Interviewer: The target is a bacterial dinitrogenase iron-molybdenum cofactor biosynthesis domain-containing protein.

Target sequence: MKIAVTSTGKDLDSPMDPRFGRAAYILIVDTETLAFDVLDNAENVNAFKGAGIQAASMISDRHADVLLTGFCGPNAFKTLEAAQVKVAGDVSGTVREAVAAFNDGNVNWVSEPNAEGHW

Starting minibinder sequence: SEEEEKEREENEIFMKMTKVRVEIHLEELKELIKNGGKKELKRFLLVQIKIGINFFESWEKRVKDKRLKRIIKIIIKILKILYEFLKKQ

Predicted structure:
């Protein structure tokens, strides 16, 4: 299955970025093989508004079913929900460690936005 | 069939995401008209049109319904014209 992880860098050993929408990179990771693609989110972080909406659209384009992140604002959450992307929060460490936690079933599913404003 | 169900699900996702985008953009536009200047409004509109073009271009490739593809292609054309017109102002 494919999952999205917000990241500070371009590889699996990069630390997660807890900020959905404003993270520089989003890694689309195959949970079985650990093959991954890097989505460059840098243009979206400079947007006046709508960074989270664009990031959610990019995740939907790559057919990821799950997002692992720290914080997700209300507009981003609405867009992810519309895209049928489940959000797991309270995940930390490297991207590799976050994927491992997901594979072990050690995730906290988020049913509401967990950040205020324009994260 | 499984293919028909998958196509219907993809169309539903497209419609829901489009609806959510329109709702959010309308609220942001209302706030900017109340509180923003002309320069910020132009910048906002240019950014949102560019984002909309990217969104619809992605979905034009993804949807299988030929009539919906045609509608999306028309929307993209209109947005590109509007972008170029507004950019010159």
């Amino acid at each position: 299955m494919k999952i999205a992880v917000t990241s500070t860098g371009k590889d699996l050993d990069s630390p997660m970025d807890p900020r959905f929408g404003r993270a520089a990179y989003i890694l689309i990771v195959d949970t079985e093989t650990l093959a991954f693609d890097v989505l460059d989110n840098a243009e979206n972080v400079n947007a006046f508004k709508g960074a989270g909406i664009q990031a959610a659209s990019m995740i939907s384009d790559r057919h990821a079913d799950v997002l692992l992140t720290g914080f997700c604002g209300p507009n981003a959450f609405k867009t992810l929900e519309a895209a049928q992307v489940k959000v797991a929060g309270d995940v930390s460490g490297t991207v590799r460690e976050a994927v491992a936690a997901f594979n072990d079933g050690n995730v906290n599913w988020v049913s509401e936005p967990n950040a205020e404003g324009h994260w | 069939s499984e293919e028909e169900e998958k196509e219907r699900e993809e169309n539903e996702i497209f419609m829901k995401m489009t609806k959510v985008r329109v709702e959010i953009h309308l609220e942001e536009l209302k706030e900017l008209i109340k509180n923003g200047g002309k320069k910020e409004l132009k910048r906002f509109l240019l950014v949102q049109i560019k984002i909309g073009i990217n969104f619809f271009e992605s979905w034009e490739k993804r949807v299988k319904d030929k009539r919906l593809k045609r509608i999306i292609k028309i929307i993209i054309k209109i947005l590109k014209i509007l972008y170029e017109f507004l950019k010159k102002q």

All structures and outcomes here are computed rather than measured, with each effect judged from a predicted interface.

The first substitution is N54E, in the binder's second helix, where asparagine only grazes target Q54. Does it improve recognition of the target?

Designer: No, predicted recognition is about the same. Glutamate grazes target Q54 just as lightly, so the added charge probably has little to interact with. The starting sequence remains the parent, the best design so far.

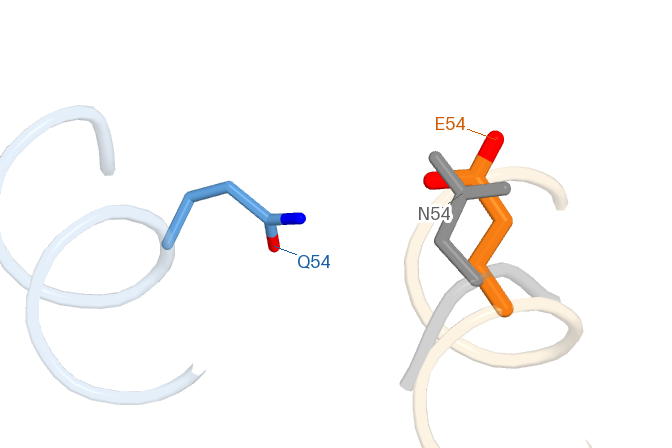
N54E is shown near target Q54, with the old side chain gray, the new one orange and target residues blue. Here and below, any dashes link polar atoms that lie close in one sampled model; the text goes by what most predictions agree on, which may be fewer bonds.

Interviewer: Next door, binder F55 brushes target S57. Is F55Y good or bad for binding?

Designer: Neither, by the prediction. Tyrosine keeps the faint contact with target S57, and its hydroxyl appears to find no useful partner. Phenylalanine stays.

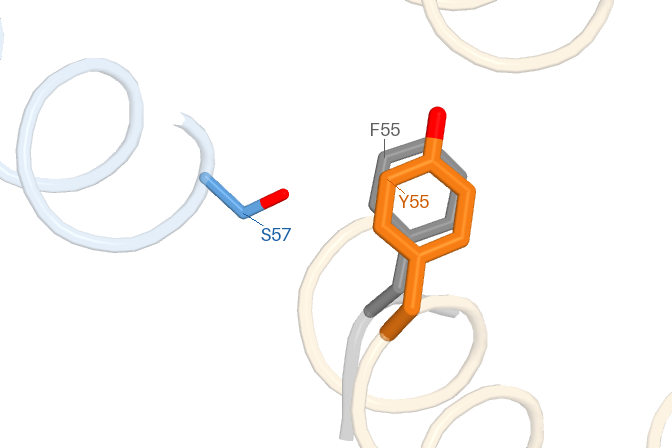
F55Y is shown beside target S57.

Interviewer: M15, in the binder's first helix, has no consistent target contact. Evaluate M15L: better binder, worse binder, or equivalent?

Designer: Equivalent, as modelled. Leucine doesn't engage the target either, and exchanging one hydrophobic side chain for another here seems to matter little. The parent is unchanged.

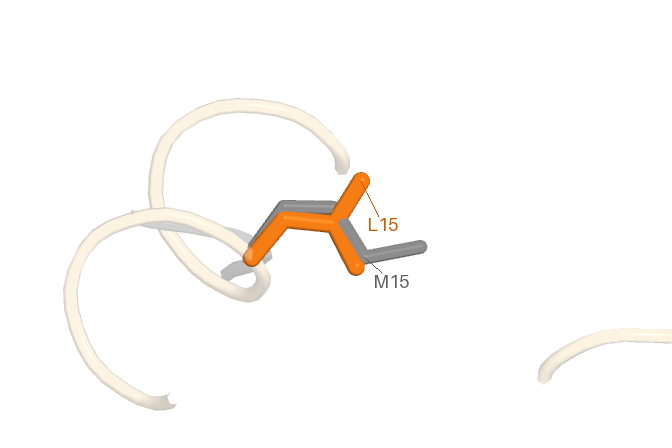
M15L is shown with no target residue close enough to draw.

Interviewer: Binder Q48, in the second helix, lightly touches target K49. Does Q48N improve recognition?

Designer: No, predicted recognition is far worse, and the binder can't be placed reliably on the target. Asparagine keeps the amide on a chain one carbon shorter. Glutamine's slight contact doesn't explain so large a loss.

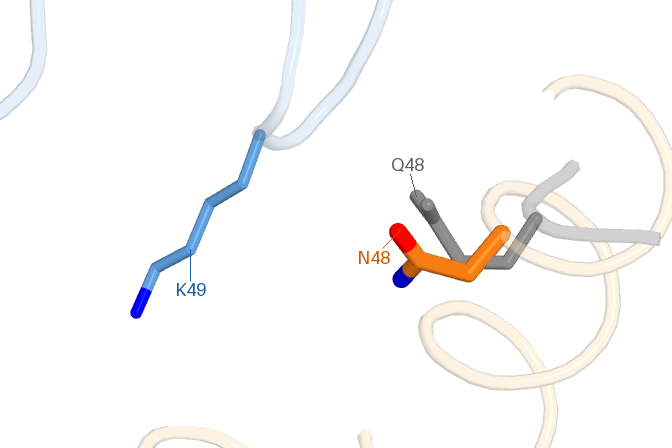
Q48N is shown beside target K49.

Interviewer: M17, in the binder's first helix, rests against target S57, S60, A82 and A83. Good or bad for binding: M17I?

Designer: Very bad, in the prediction, with no dependable bound arrangement. Methionine is long and flexible, whereas isoleucine is shorter and branches next to the backbone. It probably can't settle among those small target residues in the same way.

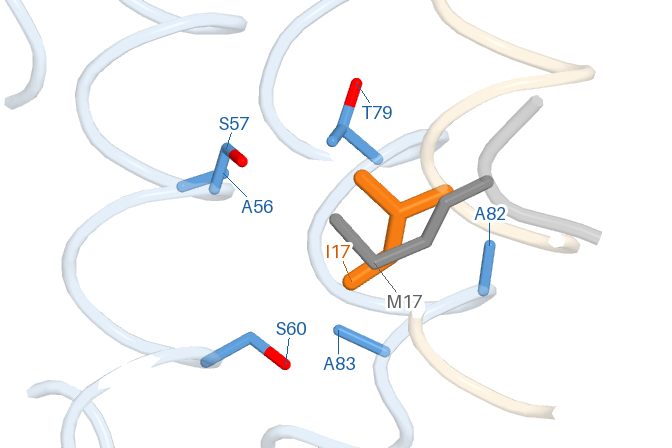
M17I is shown with target A56, S57, S60, T79, A82 and A83.

Interviewer: Binder V47, in the second helix, makes no lasting contact with the target. Is V47S better, worse, or equivalent?

Designer: A better binder, as predicted, and this design becomes the parent. Serine makes no lasting contact either, but binder F44, a turn away, now lies against target K49. A smaller, polar neighbour may let that part of the helix sit more favorably, so the benefit looks indirect.

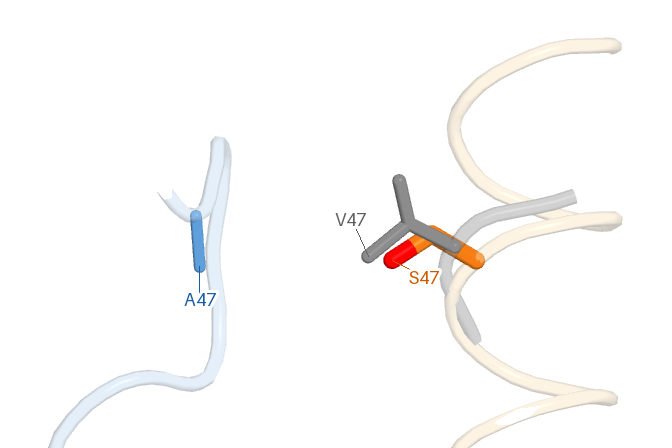
V47S is shown near target A47.

Interviewer: Binder I13, in the first helix, sits against target A83 and Q84. In this parent, binder R62, in the second, hydrogen-bonds to the side chain and backbone of target S60 and forms a salt bridge with target D61. Do I13F and R62Q together improve recognition?

Designer: No, computed recognition worsens sharply, leaving no trustworthy placement. Phenylalanine may be too bulky, and glutamine lacks arginine's charge and reach. Either or both could be responsible, and neither is kept.

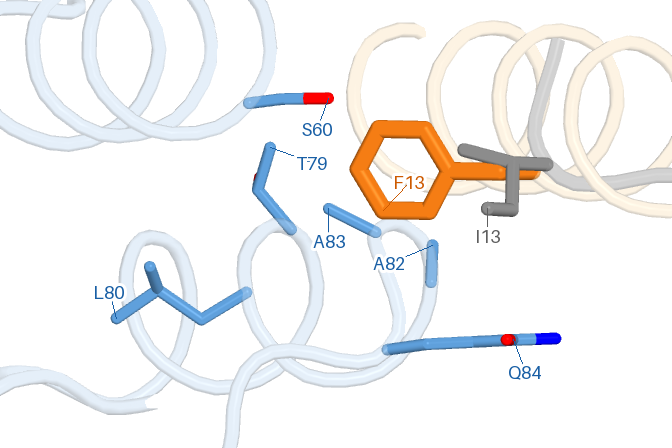
I13F is laid onto the parent's pose, near target S60, T79, L80, A82, A83 and Q84.

Interviewer: Binder M17 now contacts target S60, A82 and A83. Is M17Y good or bad for binding?

Designer: It is predicted to be very bad, and the binder's position becomes uncertain. A broad, rigid ring probably fits poorly where a slender chain lies. Together with isoleucine, this suggests that shape matters here.

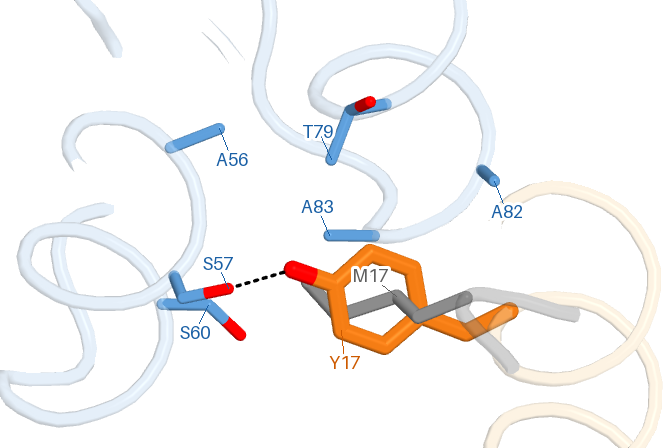
M17Y is shown with target A56, S57, S60, T79, A82 and A83.

Interviewer: Now M17I comes with R21I. Binder M17 has those same contacts, and binder R21, a turn along, leans on target I53. Better, worse, or equivalent?

Designer: A far worse binder in the prediction, again without a reliable complex. M17I alone is very damaging in the starting sequence and could account for this, so the pair says little about R21I. The parent stands.

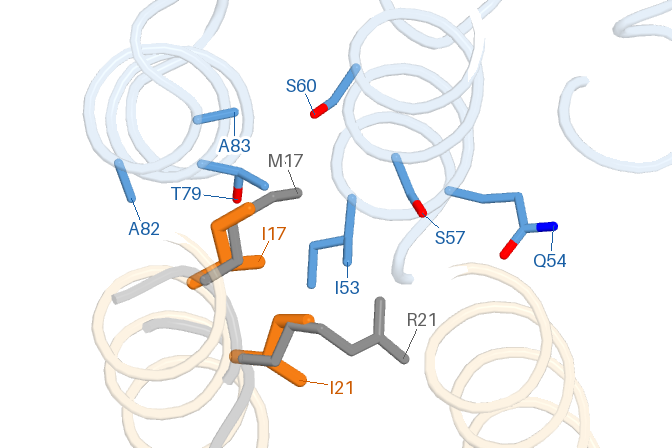
M17I and R21I are shown with target I53, Q54, S57, S60, T79, A82 and A83.

Interviewer: Neither H25 nor L32, in the binder's first helix, touches the target consistently. Does combining H25F and L32I improve recognition?

Designer: Yes, predicted recognition improves, and both join V47S in the parent. Binder F25 still has no regular target contact, while binder I32 brushes target F48 and K49. Elsewhere, binder I51 gains contact with target G50. The helices may settle together differently, but neither substitution can be credited alone.

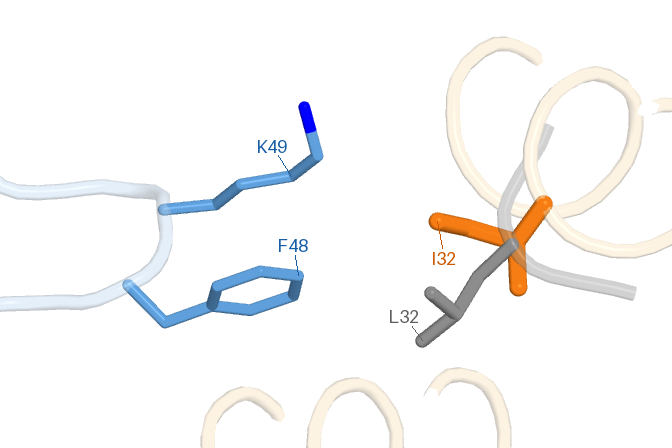
L32I is shown beside target F48 and K49.

Interviewer: Binder V20, in the first helix, lies against target K78. Good or bad for binding: V20N?

Designer: Bad, as modelled, so valine stays. Asparagine keeps the contact with target K78 and even adds a hydrogen bond to target T79. An amide must give up water to enter an interface, and the new bond may not repay that cost.

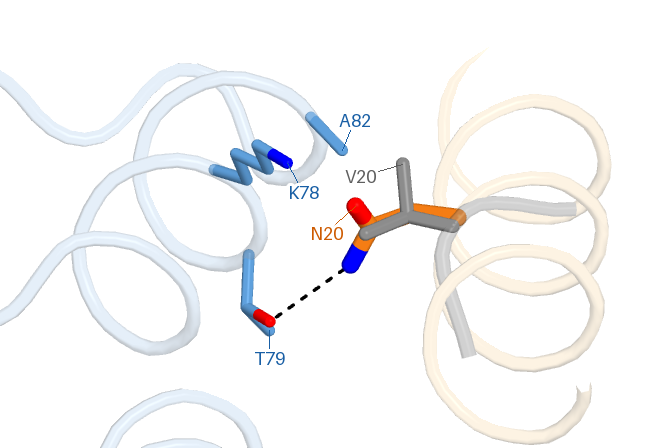
V20N is shown with target K78, T79 and A82.

Interviewer: Binder S58, in the second helix, hydrogen-bonds to target D61. Does S58G make a better, worse, or equivalent binder?

Designer: An equivalent one, by the prediction, and it isn't carried forward. Glycine only skims target D61, while a salt bridge appears between binder K50 and target E43. That may offset the lost hydrogen bond, or the bond may contribute little.

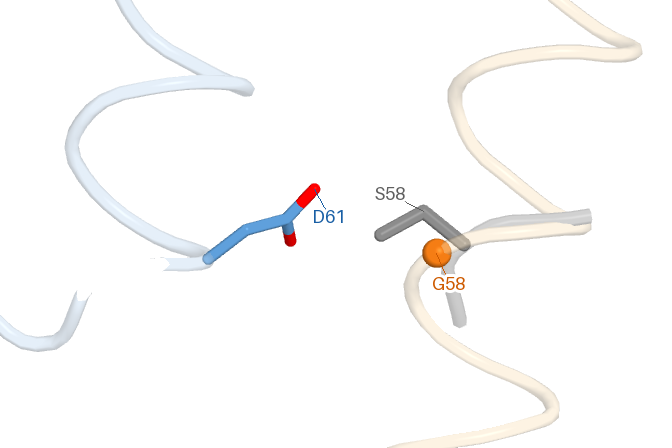
S58G is shown beside target D61.

Interviewer: The next design pairs E10L with S58G. Binder E10, in the first helix, just reaches target H63, and binder S58 has its bond to target D61. Does recognition improve?

Designer: No, predicted recognition worsens. Leucine has no stable target contact, and glycine again only skims target D61. Since S58G alone is neutral in this parent, suspicion falls on E10L or on the combination. Neither is kept.

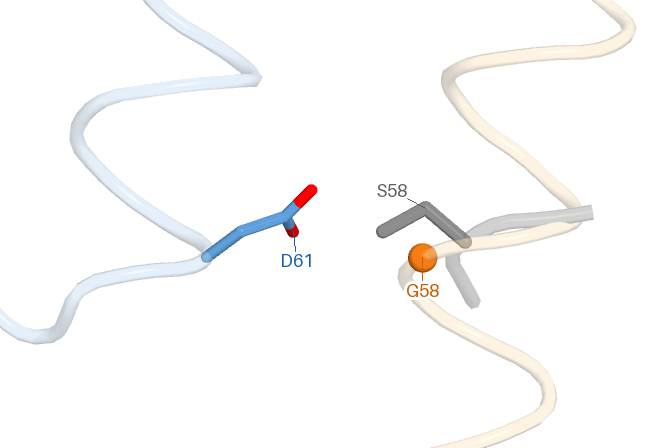
S58G, from the design that also carries E10L, is shown beside target D61.

Interviewer: E10V replaces that same glutamate near target H63, and K88N changes a lysine in the binder's third helix with no regular target contact. Is the pair good or bad for binding?

Designer: Very bad, as computed. Neither new residue engages the target, yet binder K16 loses contact with target A82, and binder I51 with target G50. Valine and asparagine both favor helices less than the residues they replace, which might disturb the binder's shape, but their effects can't be separated.

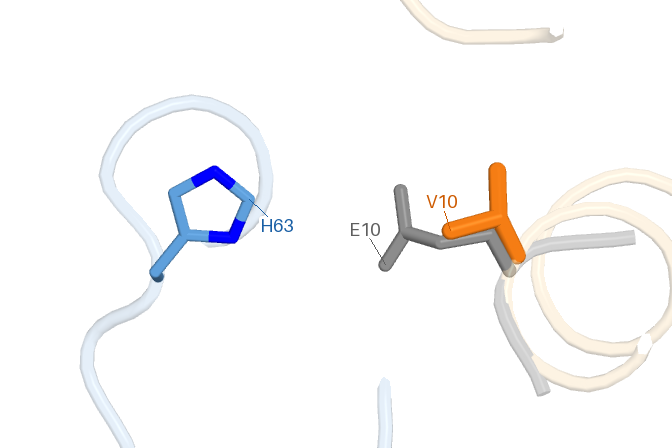
E10V is shown near target H63.

Interviewer: Evaluate E10I with K16R. Binder E10 grazes target H63, and binder K16, on the same helix, rests on target A82. Better, worse, or equivalent?

Designer: A far worse binder, by the prediction. Isoleucine has no persistent target contact, while arginine lies against target A82 and Q84 and hydrogen-bonds to the backbone of that alanine. Binder M17 also gains packing against target S57, and binder R62 against target D61. These added contacts don't explain the decline. Every design replacing binder E10 fares worse, hinting that glutamate supports the binder's own structure, though each carries another substitution.

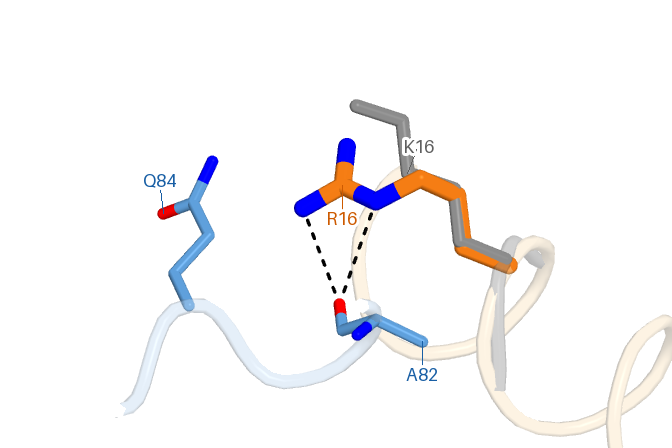
K16R is shown with target A82 and Q84.

Interviewer: Binder R21 still leans on target I53. Does R21I on its own improve recognition?

Designer: Yes, modelled recognition improves, and R21I enters the parent. Isoleucine meets the same target I53, probably giving that hydrophobic side chain a better partner than charged arginine. It also suggests that M17I is the trouble in the earlier pairing, although the parents differ.

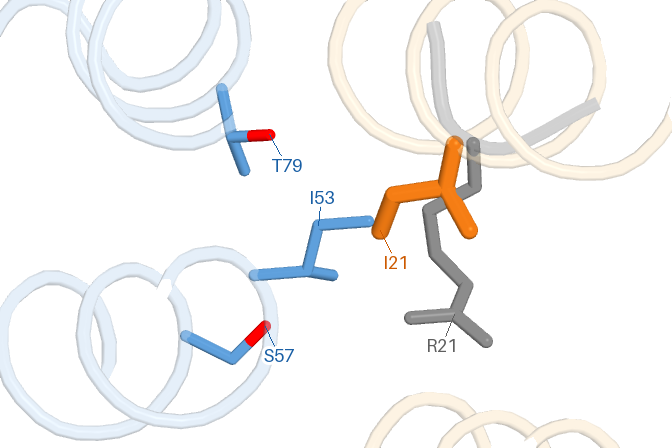
R21I is shown with target I53, S57 and T79.

Interviewer: Binder M17 remains against target S60, A82 and A83. Good or bad for binding: M17L?

Designer: Very bad, in the prediction. Leucine keeps target A82 and A83 and picks up T79, but loses S60. Even this conservative exchange seems to sacrifice the reach and flexibility of an unbranched chain, so methionine stays.

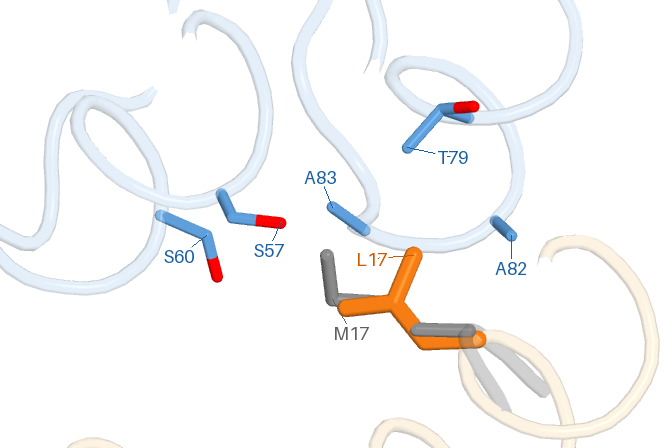
M17L is shown with target S57, S60, T79, A82 and A83.

Interviewer: Binder I21 sits against target I53, while binder R62 hydrogen-bonds to target S60 and pairs with the charge of target D61. Is I21S with R62L better, worse, or equivalent?

Designer: A far worse binder, as predicted. Serine hardly reaches target I53. Leucine lies against target D61 but can make neither the salt bridge nor the hydrogen bonds, and binder S58 loses its bond to that aspartate too. Hydrophobic and polar contacts suffer together, so the blame can't be divided.

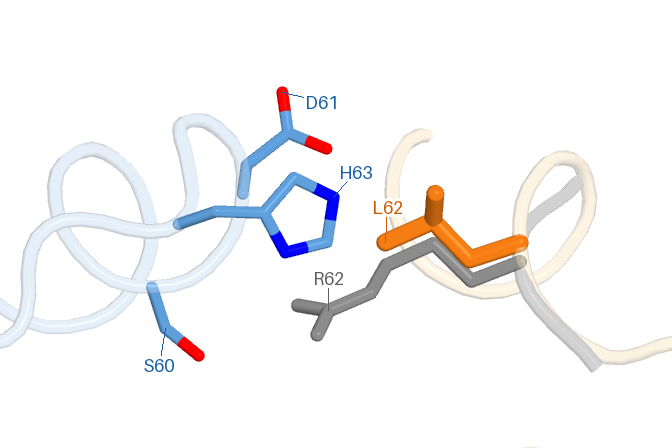
R62L is shown with target S60, D61 and H63.

Interviewer: Which design is best overall?

Designer: The one carrying R21I, H25F, L32I and V47S. It is predicted to bind far better than the start, with a confidently modelled interface.

Final sequence: SEEEEKEREENEIFMKMTKVIVEIFLEELKEIIKNGGKKELKRFLLSQIKIGINFFESWEKRVKDKRLKRIIKIIIKILKILYEFLKKQ

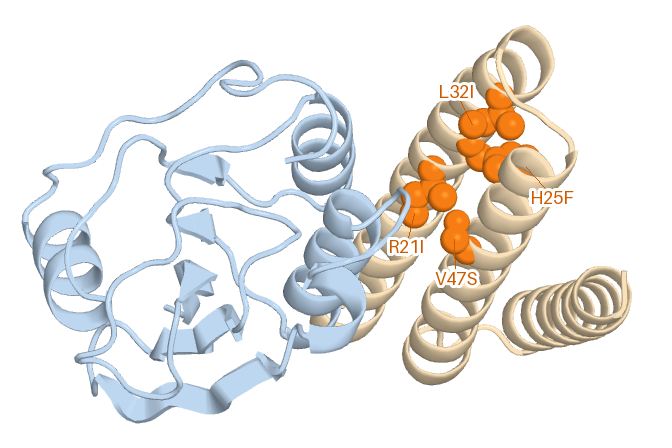
The final complex is shown with the target pale blue, the binder pale orange and side chains that differ from the start as orange spheres.

Interviewer: What does this target want from a binder?

Designer: The predictions favor a largely hydrophobic face on the binder's first helix. They call for methionine at 17 against target S60, A82 and A83, valine at 20 against target K78 and A82, and isoleucine at 21 against target I53. Binder I13 and K16 extend that face over target A82 to Q84. At the other end, binder I24 meets target I53 and N75, and binder E28 hydrogen-bonds to that asparagine, though neither position is varied.

On the second helix, they favor a long, positively charged arginine at 62 for target S60 and D61, with the caveat that it is only replaced in paired substitutions. The hydrogen bond from binder S58 appears dispensable by itself. Binder E40, R43 and F44 gather around target F48, and binder I51 covers target G50, all untested by substitution. Beside the main contacts, the preferred binder residues are serine at 47, glutamine at 48, F25 with I32, and probably glutamate at 10.

The predictions argue against branched or aromatic replacements for binder M17, a polar amide at 20 and a shortened one at 48. They also caution against trusting an extra hydrogen bond, since a design can gain one and still be expected to bind worse.